Pairing a minibinder with a strand of a DUF503 domain-containing protein

The edge of a beta sheet offers backbone hydrogen bonds that almost any extended peptide could satisfy, so recognition has to come from side chains. On this target, a DUF503 domain-containing protein from unclassified Candidatus Aminicenantes, that meant matching a strand where acidic, aliphatic and aromatic groups sat side by side. All the structures and binding effects described here were computed, not measured.

Target sequence: MVIGLLALEIFLPYSQSLKDKRKVLNTLRDRVHSRFNAAFAELDYQDKWQRSRIGIVTLNSQKGVVDQVLQKICRDVEENLEGEIILSEFHYF

Starting 85-residue minibinder: QYIRVMIHLPKSVDPREYLKEKLGEIEEYVKKRLEETYGIYDPNVKLVPDIEKATVSTRVKYYEDEDGKLVERELDVDVEVRKPN

In silico complex, binder last:
Amino acid sequence: MVIGLLALEIFLPYSQSLKDKRKVLNTLRDRVHSRFNAAFAELDYQDKWQRSRIGIVTLNSQKGVVDQVLQKICRDVEENLEGEIILSEFHYF
Amino acid sequence: QYIRVMIHLPKSVDPREYLKEKLGEIEEYVKKRLEETYGIYDPNVKLVPDIEKATVSTRVKYYEDEDGKLVERELDVDVEVRKPN
Repeated sequence: MVIGLLALEIFLPYSQSLKDKRKVLNTLRDRVHSRFNAAFAELDYQDKWQRSRIGIVTLNSQKGVVDQVLQKICRDVEENLEGEIILSEFHYF
Repeated sequence: QYIRVMIHLPKSVDPREYLKEKLGEIEEYVKKRLEETYGIYDPNVKLVPDIEKATVSTRVKYYEDEDGKLVERELDVDVEVRKPN
């Protein structure tokens, strides 16, 4: 059993309120949920309107599958986020 | 266990120069992540840099308690510094 965590710190240059950030995060969460078997949550910077740390978690019997899923999610976020990824962390348990 | 980190830089910043200038800060970041996520405290973590590839790496050894015995474990840490797509 392998549990994978993708933690992303993101910068949202166009967000001008917590409401704006919530819309961006909700869109991102809904996209991840619809395309991948993964859980999504904001992990830090809940009080910042232009910054967030998000966590995305998946599991599988095979590390290769976990790695492939997390890499695909990271690429999908990178390509579709109205903002920038500052830091990405891949953790395998 | 395994951790891979990618630091995403603005296009105007050279990853190799960033690594040279910020190695100490990257070491502090790694120490903090090891403590927060893995419960591993190692005040003497040393990263092995490869300036040309803009990467750093280390292998951290630590001990876990299994039924009253200390068992040595290893965690691989890789950090890459790169520009965004």

The binder's first strand ran antiparallel to the target's, with binder Y2, R4, M6 and H8 making backbone hydrogen bonds to target Y92, F90, S88 and I86, respectively. The binder's first helix added contacts through Y29, R33, T37 and Y38. Every replacement below was in the binder, and each mutant was built on and compared with the best design so far, called the template.

For H8L, the predicted verdict was an equivalent binder. On the first strand, H8 had rested against target I85, I86 and L87 and hydrogen bonded to S88. Leucine kept only the I85 contact and the backbone bond to I86, while binder Y38 stopped packing against target H91. These losses carried no evident cost, and the starting design remained the template.

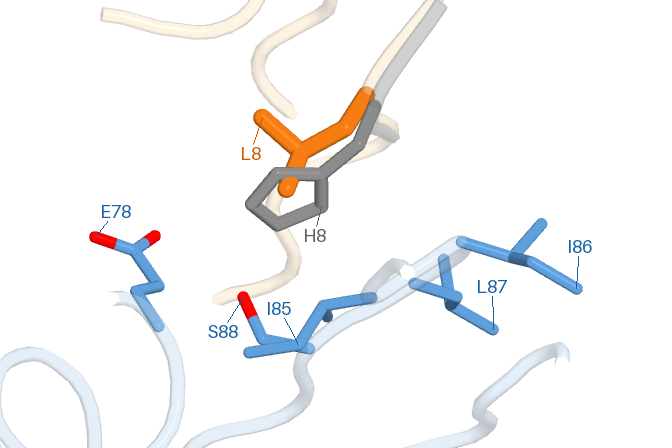
H8L beside target I85, I86, L87 and S88, with the old side chain in gray, the new one in orange and target residues in blue. The close-ups each come from a single predicted structure, whose polar contacts are dashed; the text follows the consensus of the predictions, so the two can differ.

The M6H+P84R mutant's predicted affinity rose above the template's. Histidine at position 6 kept the backbone bond to target S88 but gave up methionine's contact with F90. In the terminal loop, P84 had no stable partner, whereas arginine lay against target E84 and formed a salt bridge with it. That charge pair was the likelier source of the gain, although neither replacement was tested alone. Both were carried forward.

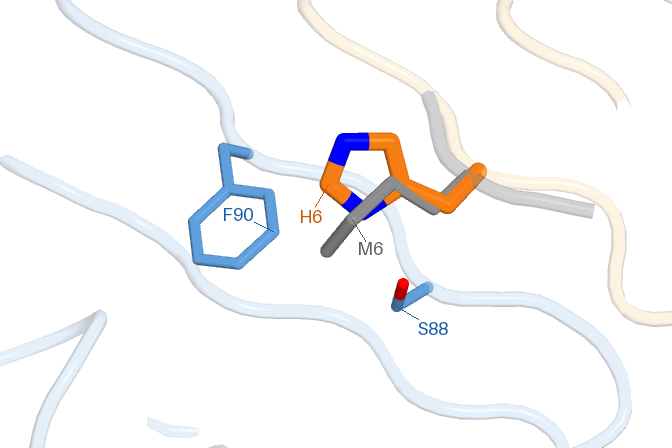
M6H with target S88 and F90.

When V5M+R84F was applied, modelled binding went down. On the first strand, V5 had nestled against target L87 and E89, but the longer methionine only grazed S88 and E89. Phenylalanine at position 84 touched target E84 and I86 but had no charge to sustain the salt bridge. Either loss could have mattered, and neither replacement was kept.

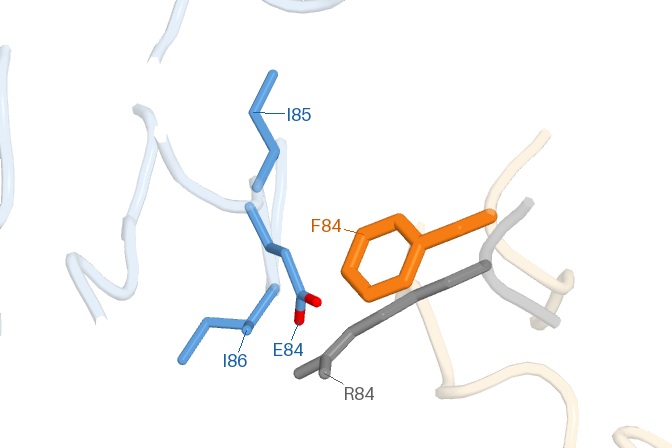
R84F with target E84, I85 and I86.

With I3R+R4P, predicted binding weakened sharply. Binder I3 had leaned on target H91, while R4 had made a salt bridge to D67, a hydrogen bond to Y92, and both packing and backbone contacts with F90. The mutant could not be placed reliably on the target. Proline lacks an amide hydrogen and fits strands poorly, so disrupted pairing was a reasonable inference, though I3R may have contributed.

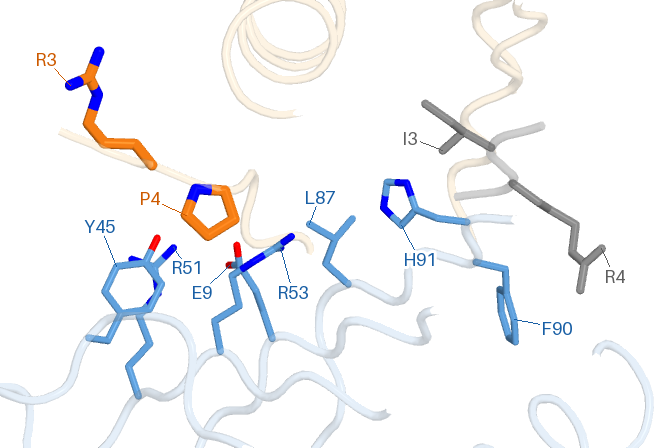
I3R+R4P overlaid on the template's pose, near target E9, R53, F90 and H91.

For Y29W+Y38H, the computed verdict was a severely impaired binder. In the helix, Y29 had covered target L87 and hydrogen bonded to E89, while Y38 had bonded to H91 and touched F93. No trustworthy bound arrangement emerged. The bulkier tryptophan may have fitted poorly, but this pair alone could not separate the two effects.

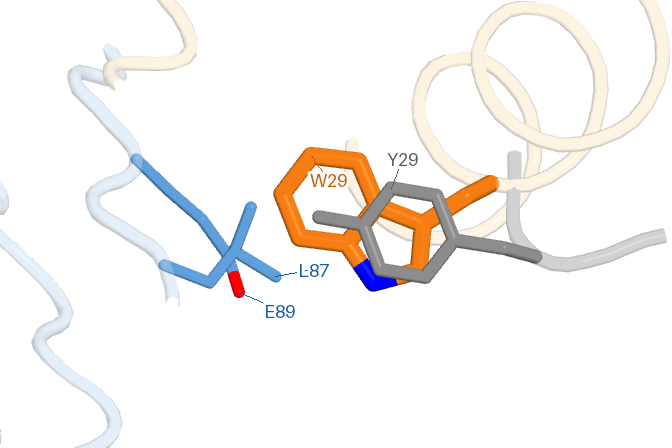
Y29W with target L87 and E89.

The expected affinity of Q1G+H6M+T37Y+Y38H climbed above that of the template. Binder T37 had only skimmed target H91 and F93, but tyrosine reached L5, packed against H91 and hydrogen bonded to R53. Binder H38 preserved the bond to target H91 and lay against both H91 and F93. Position 1 stayed marginal, M6 kept the backbone pairing, and R4 lost its hydrogen bond to target Y92. The added reach of Y37 plausibly helped, though it was not isolated. Since H38 was tolerated here, suspicion for the previous result shifted toward Y29W. All four replacements entered the template.

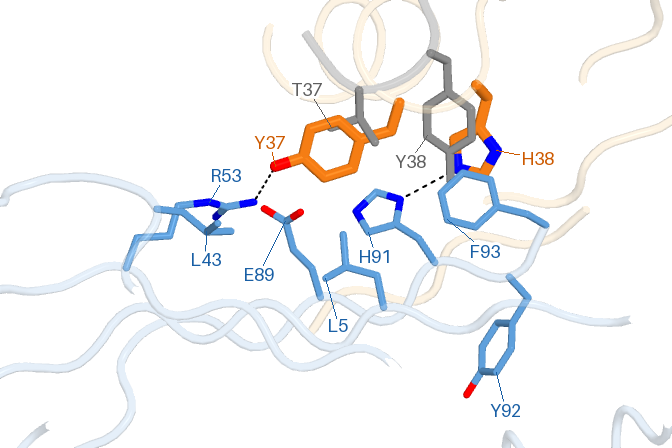
T37Y+Y38H among target L5, R53, H91 and F93.

Once I3W+H8Q was introduced, predicted binding dropped steeply. The template had set I3 against target H91 and H8 across I85, I86 and L87, but the mutant's placement was too uncertain to read new contacts. Crowding by tryptophan was one possibility, and loss of the ring at position 8 another.

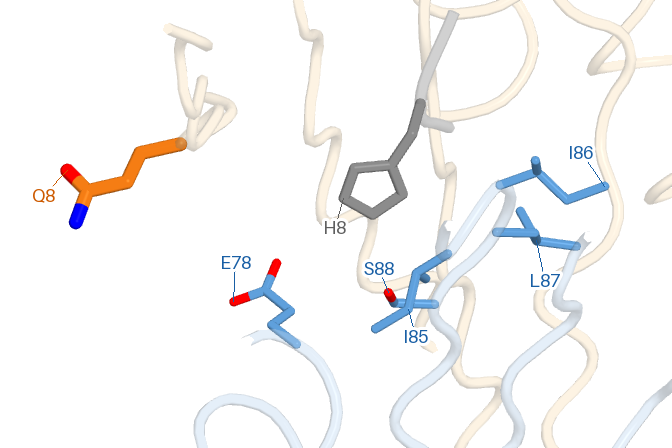
H8Q overlaid on the template's pose, near target I85, I86, L87 and S88.

With I3V+H8Y, computed binding weakened. Valine still touched target H91, and tyrosine retained histidine's contacts while also packing against S88. Binder R84 shifted its packing from target E84 to I86. These contacts did not explain the decline, and the template stood.

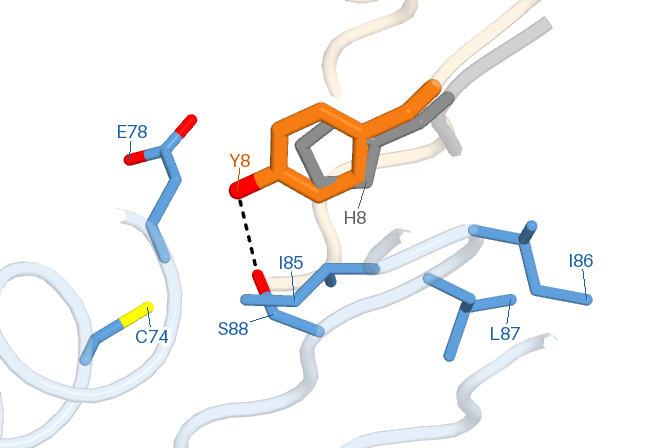
H8Y with target E78, I85, I86, L87 and S88.

For M6N+I7L, the prediction was a binder on a par with the template. Asparagine added a hydrogen bond to target S88 alongside the backbone one, but binder H8 lost its own bond to that serine. Leucine at position 7 met target L87 as isoleucine had. The exchange of hydrogen bonds may simply have balanced out, and the pair was not adopted.

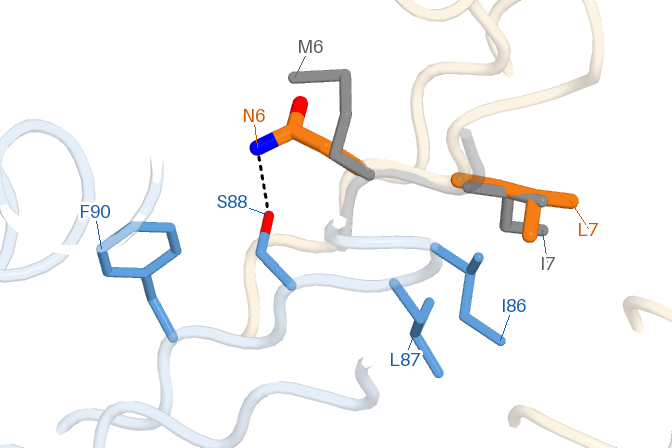
M6N+I7L along target I86, L87, S88 and F90.

The R4L+H38V mutant's modelled affinity sank far below the template's. Leucine preserved the backbone bond and packing with target F90 but could not replace the salt bridge to D67. Valine at position 38 lost hold of target H91 and F93, and neighboring binder Y37 lost L5 and R53. A new contact between binder V5 and target L87 evidently did not compensate. With strand and helix both affected, neither replacement could take all the blame.

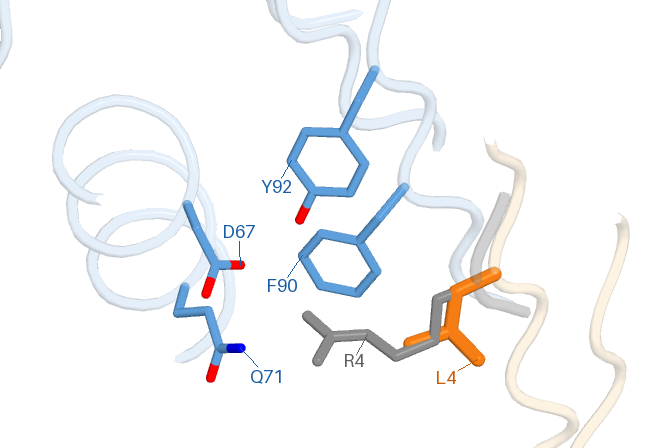
R4L with target D67, Q71, F90 and Y92.

When G1Y+H38V was applied, expected binding fell a long way. Glycine had merely brushed target Y92, whereas tyrosine hydrogen bonded to H91 and touched F93, the partners that V38 again abandoned. Binder V5 gained target L87, and Y29 stopped packing against E89. Two large losses sharing H38V suggested that a short, branched, nonpolar side chain could not do the ring's job in this helix.

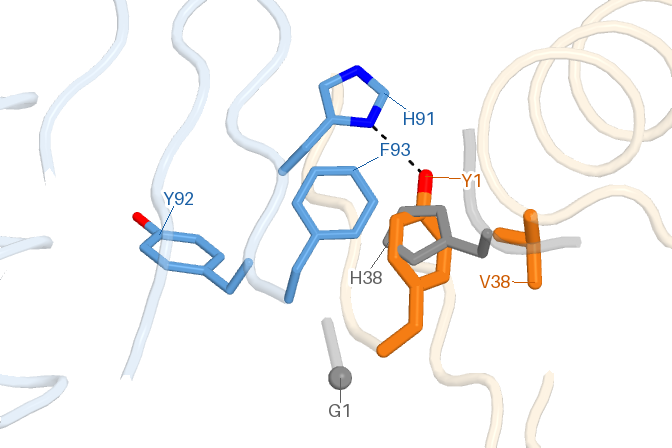
G1Y+H38V around target H91, Y92 and F93.

With H8R, binding was predicted to weaken greatly. Histidine's fit against target I85 through S88 gave way to a complex with no dependable geometry. This single replacement showed that position 8 was sensitive, despite having tolerated leucine. A long, charged side chain probably suited the largely aliphatic patch poorly.

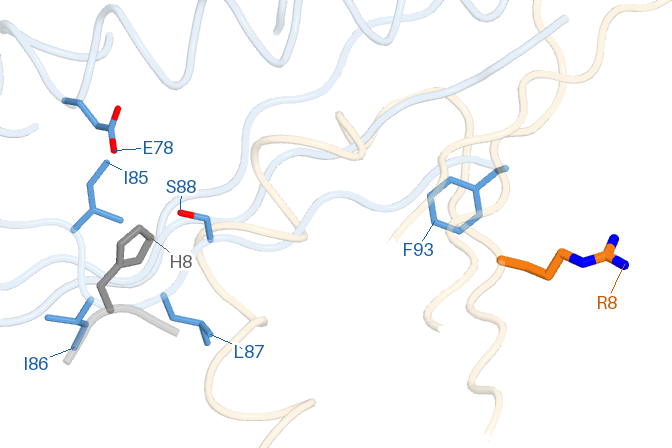
H8R overlaid on the template's pose, near target E78, I85, I86, L87 and S88.

For R33K+H38Q, the modelled verdict was a much poorer binder. In the helix, R33 had formed a salt bridge with target E89 and lain against H91, while H38 had engaged H91 and F93. The mutant found no convincing position on the target. Lysine retains charge and glutamine can hydrogen bond, so the broad, flat groups of arginine and histidine may have mattered, individually or together.

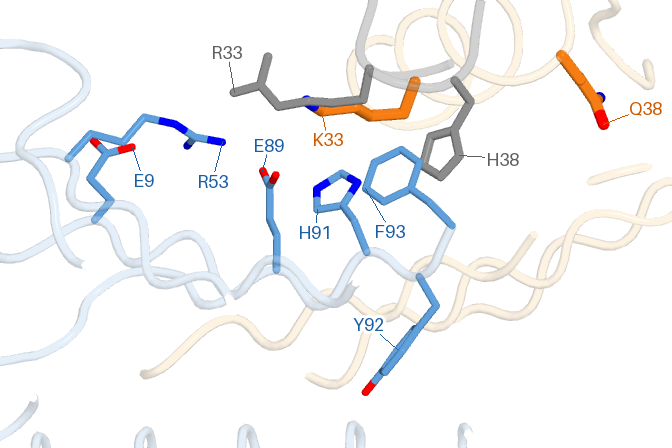
R33K+H38Q among target E9, R53, E89, H91 and F93.

The Y41K mutant's computed affinity moved above the template's. This loop position made no lasting target contact as either tyrosine or lysine, so the contacts offered no explanation. An effect on loop shape or overall charge was conceivable. Y41K joined the template.

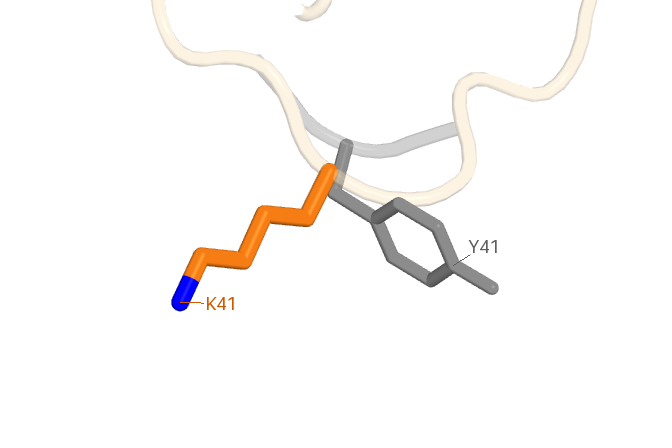
Y41K, with no target residue close enough to be drawn.

When M6Q+H8Y was introduced, predicted binding stayed flat. Glutamine added a hydrogen bond to target S88, while tyrosine lost histidine's bond to that serine but still covered I85, I86 and L87. Backbone pairing persisted at both positions. Tolerance of Y8 here hinted that I3V had driven the earlier I3V+H8Y decline, although the backgrounds differed. The template was unchanged.

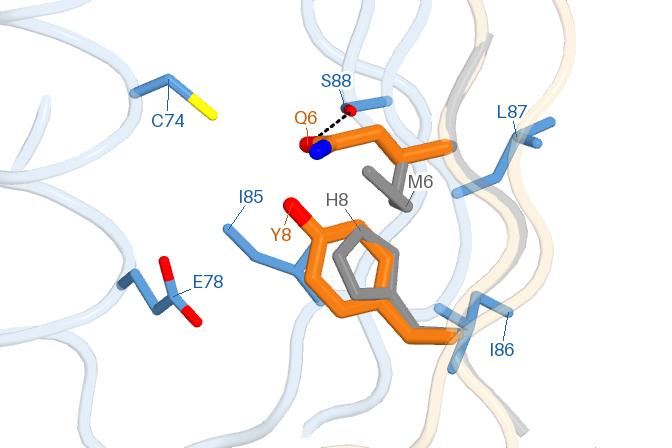
M6Q+H8Y along target I85, I86, L87 and S88.

With Y29L+V56A, modelled binding improved. Leucine kept the hydrophobic contact with target L87 while giving up tyrosine's packing and hydrogen bond with E89. Position 56, in the binder's third strand, had no persistent target contact before or after. Smaller side chains might have let the helix settle better, but the contacts did not establish a cause. Both replacements were retained.

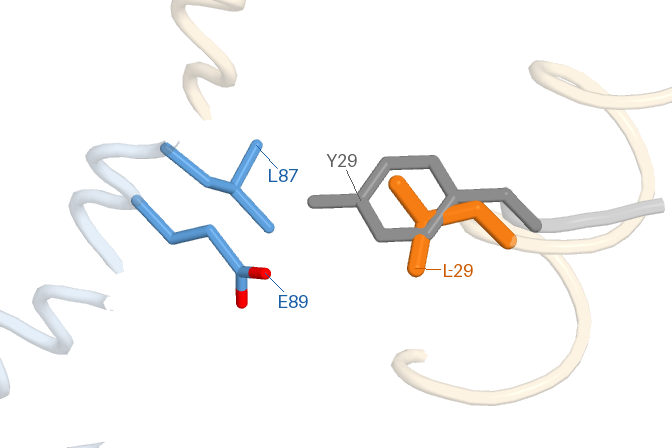
Y29L with target L87 and E89.

For G1L+Y2H+H8W+R33N, the predicted verdict was a greatly impaired binder. The strand actually gained partners: L1 reached target F93, H2 added K63 while keeping Y92, and W8 added E78 to histidine's contacts. In the helix, however, N33 made hydrogen bonds to target E89 and H91 where arginine had made salt bridges to E9 and E89. Losing those charge pairs was a plausible cause, though the other replacements could not be cleared. None was kept.

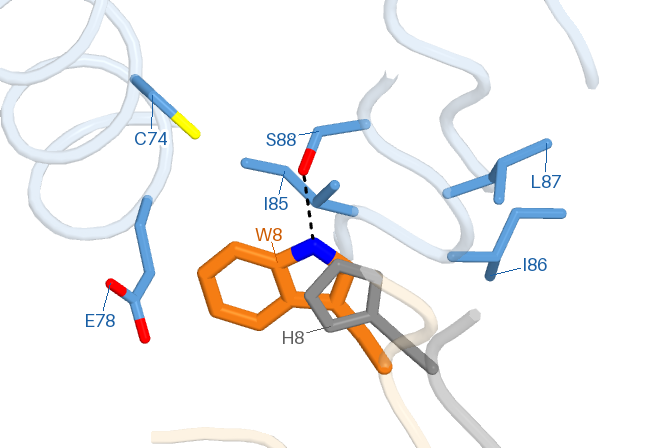
H8W with target C74, E78, I85, I86, L87 and S88.

The best design overall was the template produced by Y29L+V56A. It differed from the start by Q1G+Y29L+T37Y+Y38H+Y41K+V56A+P84R, position 6 having returned to methionine. It was predicted to bind far better than the start, with a confidently modelled interface.

Final sequence: GYIRVMIHLPKSVDPREYLKEKLGEIEELVKKRLEEYHGIKDPNVKLVPDIEKATASTRVKYYEDEDGKLVERELDVDVEVRKRN

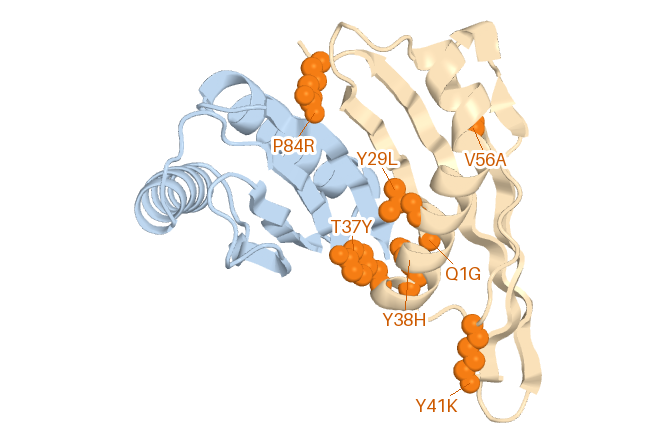
The whole final complex, with the target in pale blue, the binder in pale orange and side chains that differ from the start as orange spheres.

Taken together, the predictions favored an intact strand pairing through binder positions 2, 4, 6 and 8, with isoleucine at 3 against target H91 and arginine at 4 facing D67. Position 6 accepted varied side chains. Position 8 accommodated histidine, leucine and, in one background, tyrosine beside target I85. On the helix, the favored combination was leucine at 29 over target L87, arginine at 33 bridging E9 and E89, tyrosine at 37 reaching L5 and R53, and a hydrogen-bonding ring at 38 against H91 and F93. In the loops, it was arginine at 84 opposite target E84 and, for unclear reasons, lysine at 41.

The predictions argued most directly against arginine at binder position 8. On the less certain evidence of combined replacements, they also disfavored proline in the pairing strand, tryptophan at 3 or 29, loss of the ring at 38, and giving up the arginines at 4, 33 and 84 that met the target's acidic side chains.